# Fitting a nanobody to a charged helical surface

A surface that mixes charged and nonpolar side chains poses a chemical problem: a binder must cover the greasy parts without stripping water from charges it cannot pair. The target here, an XRE family transcriptional regulator, presents such a mixture on its helices and an adjoining loop.

Target sequence: MRIRTVQEWEIELGDSLRTLRLHRNLDQATLAARAGISVRSLRNLESGNGSSLHTLIEVVRTLGRESWLELIAPIPTINPVMMTRHAIPRQRASKPRRKPPSQAT

Starting nanobody: QVQLQESGGGLVQAGGSLRLSCVASGRTSNLHAMVWFRQAPGKERKFVAAIIGGLIAYAESVKGRFTISRDNAKNTVHLQMNSLKPEDTAVYYCHSEDRDDGNQYWGKGTQVTVSS

The predicted pose of the binder on its target:
């Protein structure tokens, strides 16, 4: 059972981006220039030493991986409403229109 | 402050095998990534394989033939090269970077020559 810190997550994300850059045979200077960022900013991102959201997005876009950004908040894969419309046999129209509100404190 | 030393290169026939080693010495506690590059005569240095934290990656041209591994107790990274081809002929360099200060370290390289 392990909870990652924010810094540990930054390191893992940086490791992934560095790995992808290396797989594409790009040095840091070239990637930074294409992304419109400084080499120092790219090094900080790859090392998990802090970065801006802007820098992350520019690097991910430049590496052709914008699909990673879409995964952050994807549309749920299973949606009862969608399944009821097309894949699940129709039922009587007596289903509740919405769930009761949850109690909050 | 960190020194990287490659070994294990040499001359081998196509289809043969070699095992490269890279030993890191000095202040190694901040070295997170160990990367192999290679440079053929007259060509750019190209990525071969990396072990970065828990991630392992290979250049497509070597995938399935090369295996990278790390012995953290000995600060050593190995590159097992099987099914060698003449196009694998190059100087192989070990590379790492200090995560905290960004200093980059390179070994002097070890020659691998694969004859047909």
């Amino acid at each position: 059972m392990r909870i990652r810190t924010v810094q540990e997550w930054e390191i893992e994300l940086g490791d992934s981006l560095r790995t992808l850059r290396l797989h594409r045979n790009l040095d840091q200077a070239t990637l930074a220039a294409r992304a419109g960022i400084s080499v120092r900013s790219l090094r900080n991102l790859e090392s998990g030493n802090g970065s801006s959201l802007h820098t992350l997005i520019e690097v991910v876009r430049t590496l052709g991986r914008e699909s990673w950004l879409e995964l952050i908040a994807p549309i749920p894969t299973i949606n009862p409403v969608m399944m009821t419309r097309h894949a699940i046999p129709r039922q009587r129209a007596s289903k509740p229109r919405r769930k009761p509100p949850s109690q909050a404190t | 402050q960190v020194q990287l030393q490659e070994s294990g290169g040499g001359l081998v026939q196509a289809g043969g095998s070699l095992r490269l080693s890279c030993v890191a010495s000095g202040r190694t506690s901040n070295l997170h990534a160990m990367v192999w590059f290679r440079q053929a005569p007259g060509k750019e240095r190209k990525f071969v394989a990396a072990i970065i934290g828990g991630l392992i990656a290979y250049a497509e041209s070597v995938k399935g033939r090369f295996t990278i591994s790390r012995d953290n107790a000995k600060n050593t990274v190995h590159l097992q090269m099987n099914s060698l081809k003449p196009e694998d002929t190059a100087v192989y360099y070990c590379h790492s970077e200090d995560r905290d200060d960004g200093n980059q370290y390179w070994g002097k390289g070890t020659q691998v020559t694969v004859s047909s």

All structures and outcomes below come from computation, not from experiment. Residues are numbered sequentially along each chain, without an antibody numbering scheme. Each trial makes replacements in the baseline, the best nanobody so far, and is compared with it.

At the start, the nanobody's framework residues Phe37 and Phe47 rest on the target's Leu22. Its first binding loop, CDR1, meets the target's Ile11 and Asp15, while CDR2 lies along the helix from Asp15 to Thr19. CDR3 reaches the target's Arg18, Gln28, Ser47 and Asn49.

## The loops around the target's Asp15 and Arg18

The first trial changes isoleucine 52 to asparagine in CDR2 and aspartate 100 to lysine in CDR3. The prediction is a far worse binder. Ile52 packs against the target's Asp15, Arg18 and Thr19, whereas Asp100 only grazes its Asn49. The variant has no reliable pose. Lost nonpolar packing or a new positive charge near an arginine-rich surface could be responsible.

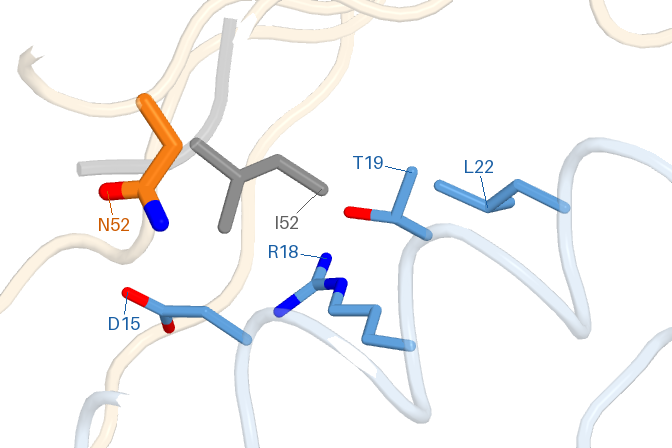
Isoleucine 52 to asparagine, overlaid on the earlier pose near Asp15, Arg18 and Thr19, with the old side chain gray, the new one orange and target residues blue. These views use one predicted model apiece and draw its polar contacts as dashes; the text counts only contacts that most of the models share.

Next come histidine 32 to aspartate in CDR1 and glutamine 104 to tyrosine in CDR3. This variant is predicted to bind about as well as the baseline. His32 packs on the target's Ile11 and hydrogen-bonds to Asp15. Aspartate puts a like charge beside Asp15 but forms a salt bridge with Arg18, effects that may cancel. Tyr104 keeps the hydrogen bond to the target's Gln28 and adds packing. The baseline stays.

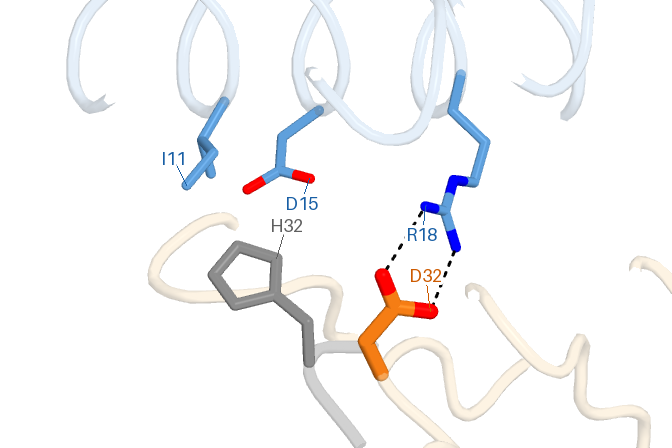
Histidine 32 to aspartate, with the target's Ile11, Asp15 and Arg18.

Relative to the baseline, histidine 32 to lysine with glutamate 97 to tyrosine is expected to bind far worse. Glu97, in CDR3, forms a salt bridge with the target's Arg18, which tyrosine cannot do. Lysine could pair with the target's Asp15, but would also bring positive charge near Arg18. No dependable pose emerges to tell these effects apart.

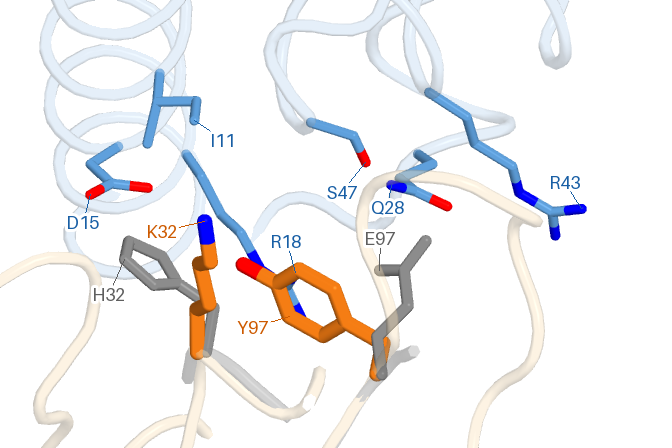
Glutamate 97 to tyrosine and histidine 32 to lysine, overlaid on the earlier pose near the target's Asp15 and Arg18.

## CDR3 and CDR2 against the target's helices

Changing aspartate 100 to glycine and aspartate 101 to glycine is predicted to help binding greatly. Neither aspartate holds the target firmly, and the glycines only brush it, around Arg18 and Arg43. The gains lie nearby: the backbones of the nanobody's Asp98 and Arg99 now hydrogen-bond to the target's Arg18, and Glu97 adds a salt bridge to Arg21, although Arg99 loses its bond to Asn49. Glycine's flexibility plausibly lets the loop settle closer. This becomes the baseline.

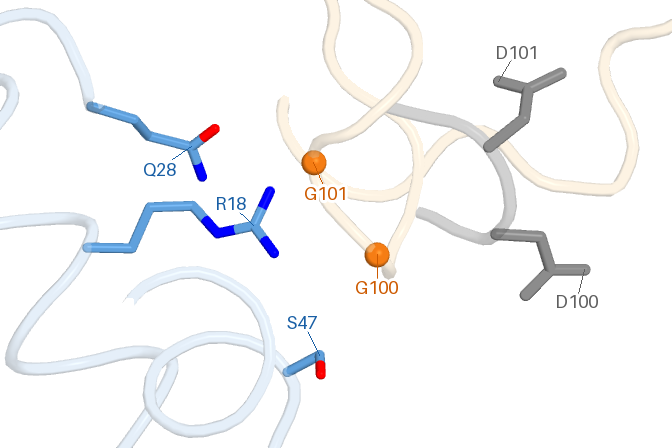
Aspartates 100 and 101 to glycine, with the old binder overlaid on the new pose near the target's Arg18, Gln28 and Ser47.

Leucine 55 to isoleucine, in CDR2, is computed to make a better binder. Leucine packs on the target's Asp15 and Ser16, and isoleucine keeps both while reaching Thr19. Since the two are isomers, the likely advantage is shape: branching nearer the backbone may fit this helix more closely. The nanobody's Glu97 also gains packing on the target's Leu22. Ile55 joins the baseline.

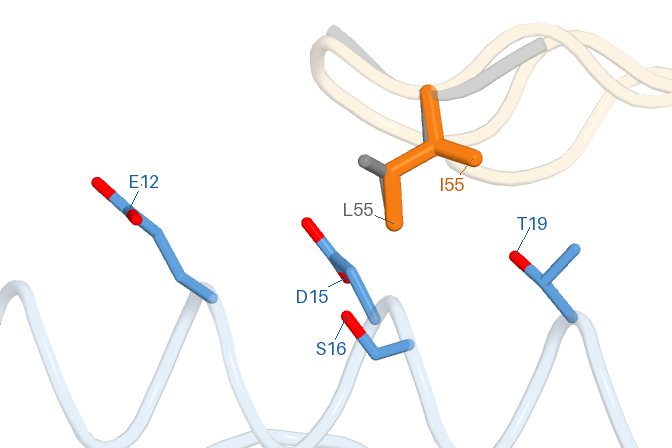
Leucine 55 to isoleucine, beside the target's Asp15, Ser16 and Thr19.

The glycine 101 to serine variant is predicted to be far weaker than the baseline. Glycine lightly touches the target's Arg18, Gln28 and Arg43, while serine makes no lasting contact. Further along the loop, Glu97 loses the target's Arg21 and Leu22, and Asp98 loses its backbone bond to Arg18. In this version of CDR3, even a small side chain seems to disturb the loop's placement.

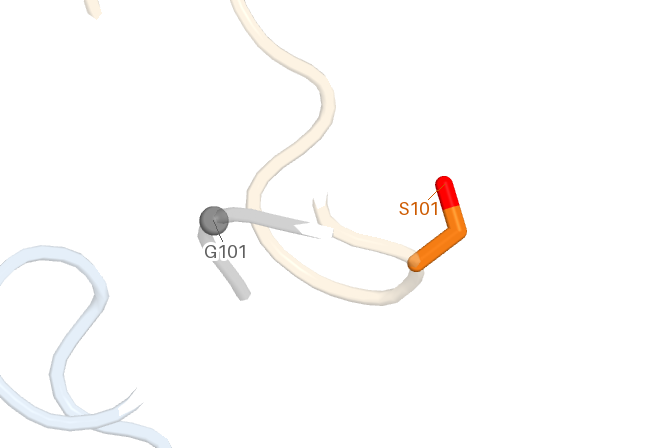
Glycine 101 to serine, with the old binder overlaid on the new pose and no target residue close enough to draw.

Against the same baseline, alanine 59 to serine in CDR2 with glutamate 97 to aspartate is predicted to bind worse. Serine loses alanine's faint contact with the target's His23. Glu97 spans the target's Arg18 and Arg21 and packs on Leu22, but aspartate, one carbon shorter, keeps only Arg18. The pose shifts and the CDR3 backbone bonds to Arg18 disappear. Reach appears to matter as well as charge, though the serine may contribute.

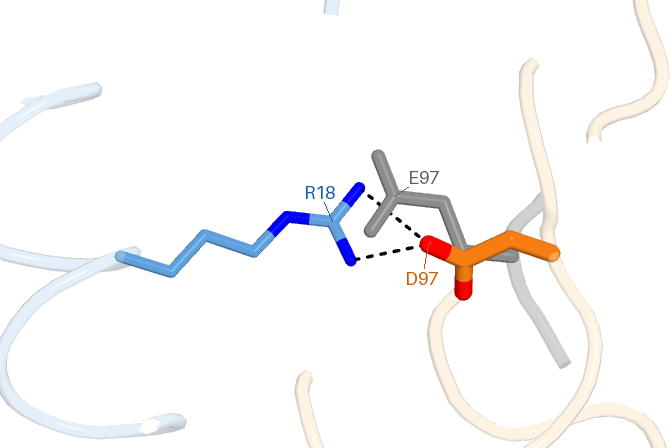
Glutamate 97 to aspartate by the target's Arg18, with the old binder overlaid on the new pose.

## The target's Ser47 loop and the Thr19 patch

Aspartate 98 to glutamate with glycine 100 to aspartate seems, in the model, to help binding. Glu98 gives up the backbone bond to the target's Arg18, but the restored Asp100 hydrogen-bonds to Asn49, where glycine only brushed Arg43 and Ser47. The nanobody's Arg99 also gains hydrogen bonds to Ser47. Both replacements enter the baseline. Aspartate can evidently suit position 100, suggesting that the earlier glycine pair owed much to position 101.

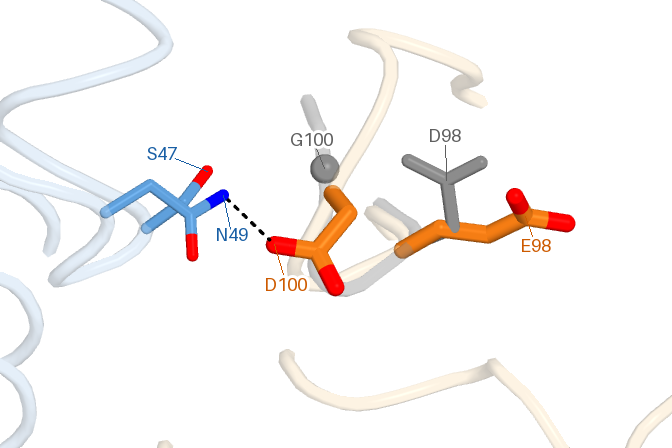
Glycine 100 to aspartate and aspartate 98 to glutamate, with the target's Ser47 and Asn49.

The next trial, isoleucine 52 to glutamine with aspartate 100 to proline, is expected to give a far worse binder. Glutamine puts a polar amide where isoleucine packs against the target's helix. Proline cannot make Asp100's side-chain bond to the target's Asn49, and it constrains the backbone. Either could explain why no convincing pose is found.

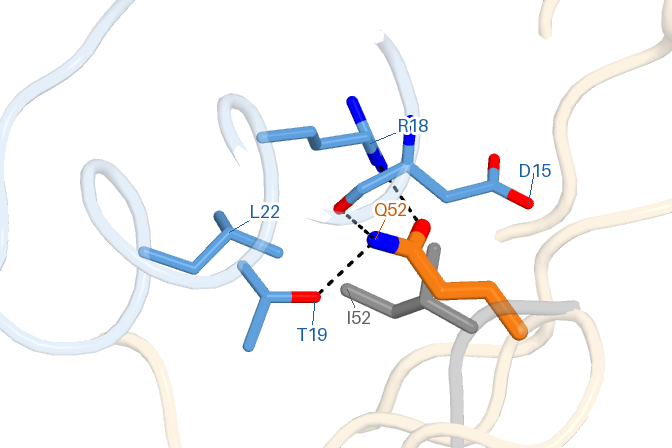
Isoleucine 52 to glutamine, near the target's Asp15, Arg18, Thr19 and Leu22.

The arginine 99 to lysine variant is predicted to match the baseline and is not kept. Lysine loses arginine's packing on the target's Ser47 and its bond to that residue's backbone, while Asp100 picks up a bond to Ser47. Position 99 still bonds through its own backbone to the target's Arg18 and Ser47, which may explain the tolerance.

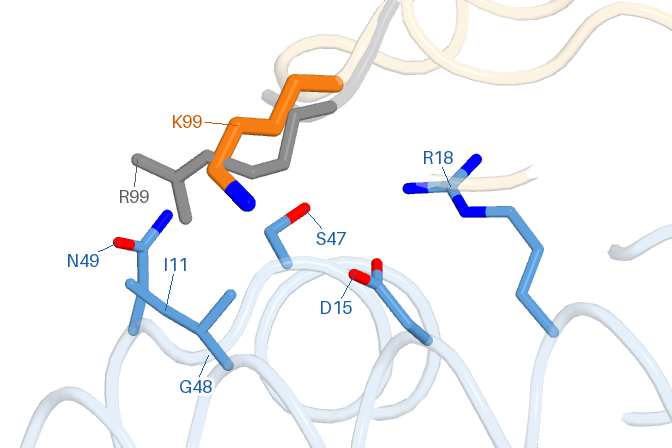
Arginine 99 to lysine, among the target's Arg18, Ser47 and Asn49.

Compared with the baseline, isoleucine 52 to tyrosine with aspartate 100 to serine is expected to bind far worse. Tyrosine packs on the target's Asp15 and Arg18 and adds hydrogen bonds to Asp15 and Thr19. However, the nanobody's His32 loses Asp15, Ile55 loses Ser16, and Ser100 lacks the bond to Asn49. The large ring may displace its neighbors, so new hydrogen bonds need not mean a better interface.

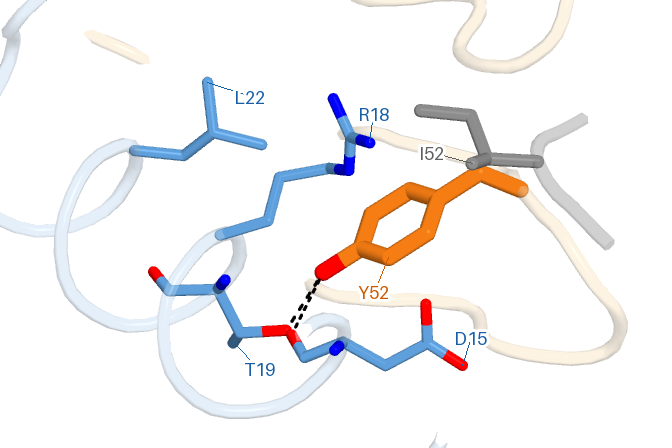
Isoleucine 52 to tyrosine, against the target's Asp15, Arg18 and Thr19.

Asparagine 30 to glycine in CDR1, together with arginine 99 to lysine, seems not to matter for predicted binding. Position 30 has no stable target contact either way. Lys99 again keeps its backbone bonds to the target's Arg18 and Ser47, and this time touches Ile11. The baseline is unchanged.

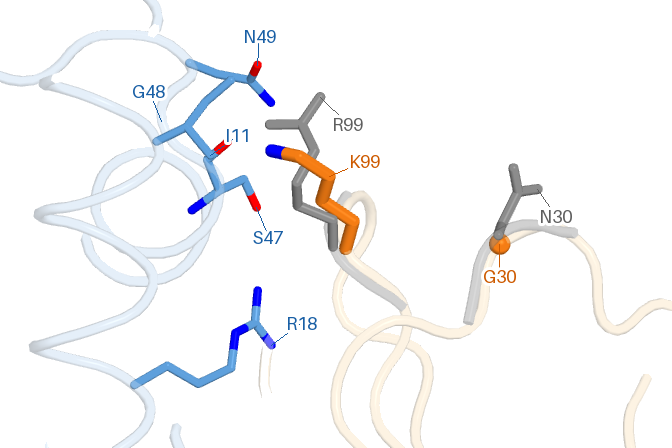
Arginine 99 to lysine and asparagine 30 to glycine, with the target's Ile11, Arg18 and Ser47.

Isoleucine 52 to valine with glycine 101 to serine is modelled as a neutral change, so the baseline holds. Valine, also branched and nonpolar, preserves the packing on the target's Asp15, Arg18 and Thr19. Ser101 grazes the target's Arg43 as glycine does, and Glu97 keeps its salt bridges. Serine's earlier cost therefore seems to depend on context, perhaps on the residues now at 98 and 100, or on the valine.

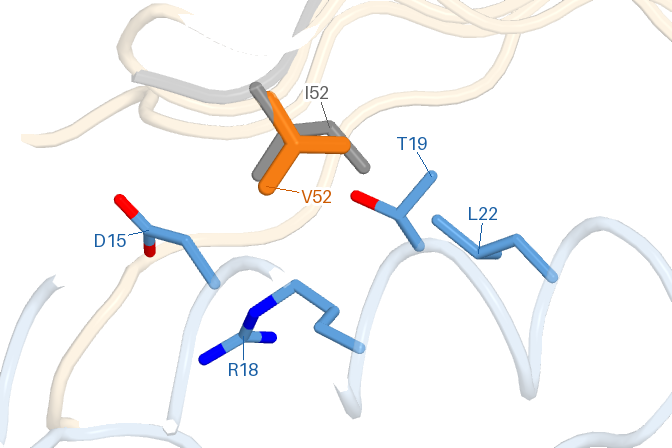
Isoleucine 52 to valine, beside the target's Asp15, Arg18 and Thr19.

## Around the target's Arg18, His23 and Gln28

The variant with alanine 33 to tryptophan in CDR1 and glycine 101 to glutamine is predicted to be far weaker than the baseline. Tryptophan packs on the target's Arg18, which alanine hardly reaches, while Gln101 finds no steady partner. Glu97 loses the target's Arg21 and Leu22. Added bulk at either position may push CDR3 out of place.

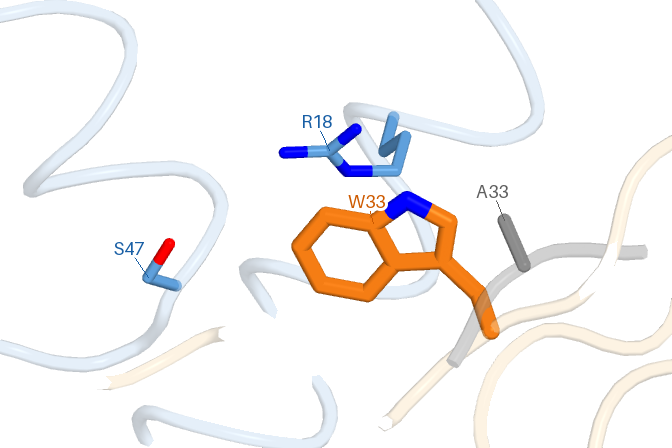
Alanine 33 to tryptophan, with the target's Arg18 and Ser47.

Relative to the baseline, isoleucine 52 to valine with alanine 57 to leucine is computed to bind about the same. In CDR2, Leu57 turns a light touch on the target's Thr19 into packing on Thr19 and His23. Meanwhile Val52 loses the target's Arg18, and the nanobody's Tyr58 loses its backbone bond to His23. The trade appears even, and neither replacement is kept.

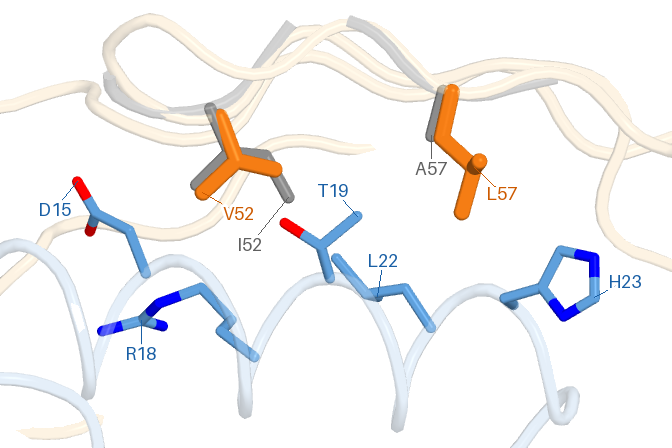
Isoleucine 52 to valine and alanine 57 to leucine, along the target's helix from Asp15 to His23.

Tyrosine 58 to tryptophan with alanine 59 to proline is predicted to hurt binding. The backbone bond from Tyr58 to the target's His23 gives way to a glancing contact, and position 59 remains marginal. Because the lost bond involves the main chain, the larger ring or the rigid proline may be altering the local conformation.

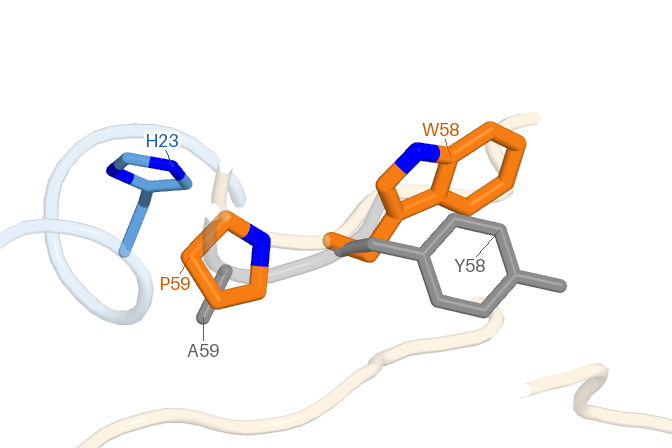
Tyrosine 58 to tryptophan and alanine 59 to proline, near the target's His23.

Methionine 34 to glutamine in CDR1 with glutamine 104 to glutamate is expected to be neutral, leaving the baseline in place. Neither residue at 34 engages the target. Gln104 by now only skims the target's Gln28, so little seems lost when glutamate makes no lasting contact.

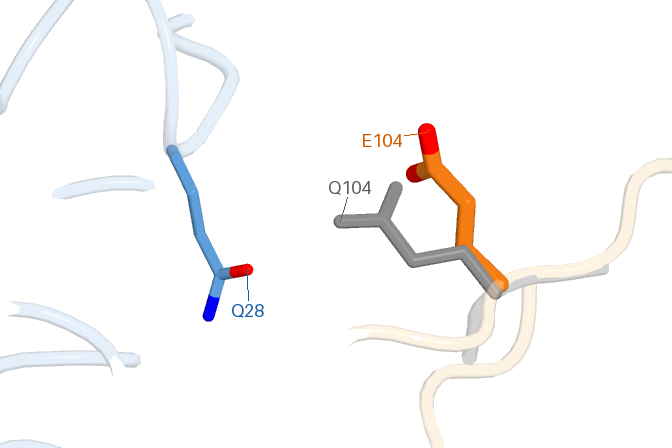
Glutamine 104 to glutamate, near the target's Gln28.

The variant with histidine 32 to threonine and alanine 33 to glycine is predicted to be equivalent to the baseline. Threonine trades histidine's hold on the target's Asp15 for packing on Arg18, which Gly33 no longer touches. The nanobody's Arg99 forms a salt bridge with Asp15 while losing bonds to Arg18 and Ser47. This exchange of partners may explain the balance.

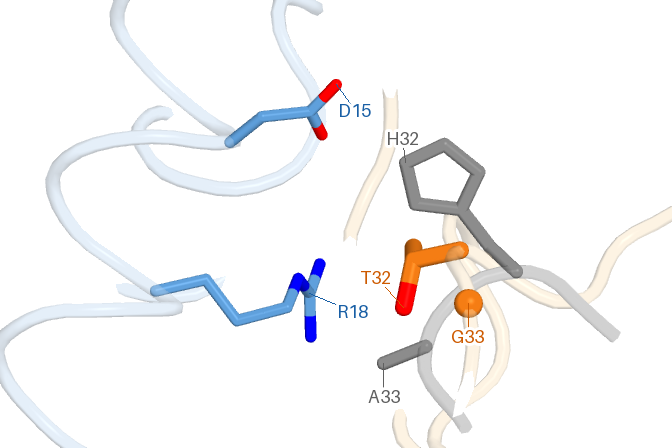
Histidine 32 to threonine and alanine 33 to glycine, with the target's Asp15 and Arg18.

## What the target wants

The best design overall carries leucine 55 to isoleucine, aspartate 98 to glutamate and aspartate 101 to glycine, with position 100 back at aspartate. It is predicted to bind far better than the starting nanobody, with a confidently modelled interface.

Final nanobody: QVQLQESGGGLVQAGGSLRLSCVASGRTSNLHAMVWFRQAPGKERKFVAAIIGGIIAYAESVKGRFTISRDNAKNTVHLQMNSLKPEDTAVYYCHSEERDGGNQYWGKGTQVTVSS

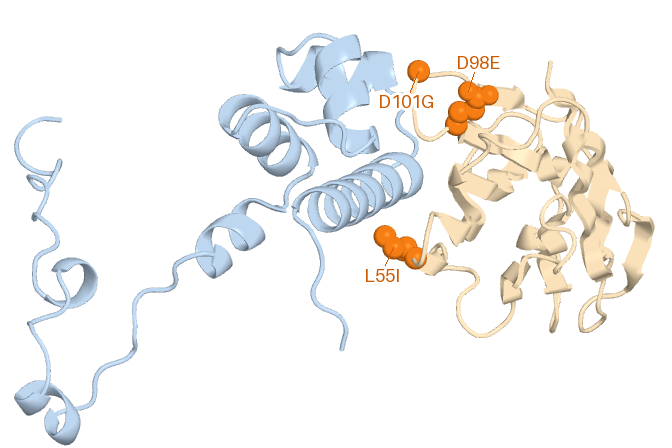
The final complex, with the target pale blue, the binder pale orange and side chains that differ from the start as orange spheres.

The predictions favor compact, branched nonpolar side chains against the target's helix from Asp15 to Thr19: isoleucine at binder position 55, and isoleucine or valine at 52. Polar or aromatic residues at 52 fare badly, although each comes with a replacement at 100. The framework's Phe37 and Phe47, never varied, cover the target's Leu22, and the backbone of Tyr58 holds His23.

In CDR3, the predictions favor glutamate at 97, long enough to reach both Arg18 and Arg21 on the target. Position 99 accepts arginine or lysine, with its backbone bonded to the target's Arg18 and Ser47. Aspartate at 100, alongside Glu98, engages the target's Asn49, and glycine is the safest choice at 101. Binder positions 30, 34 and 104 appear permissive, and 32 tolerates aspartate or threonine. The changes to avoid are those that pull Glu97 away from its arginines, add bulk at 33 and 101 together, or pair tryptophan at 58 with proline at 59.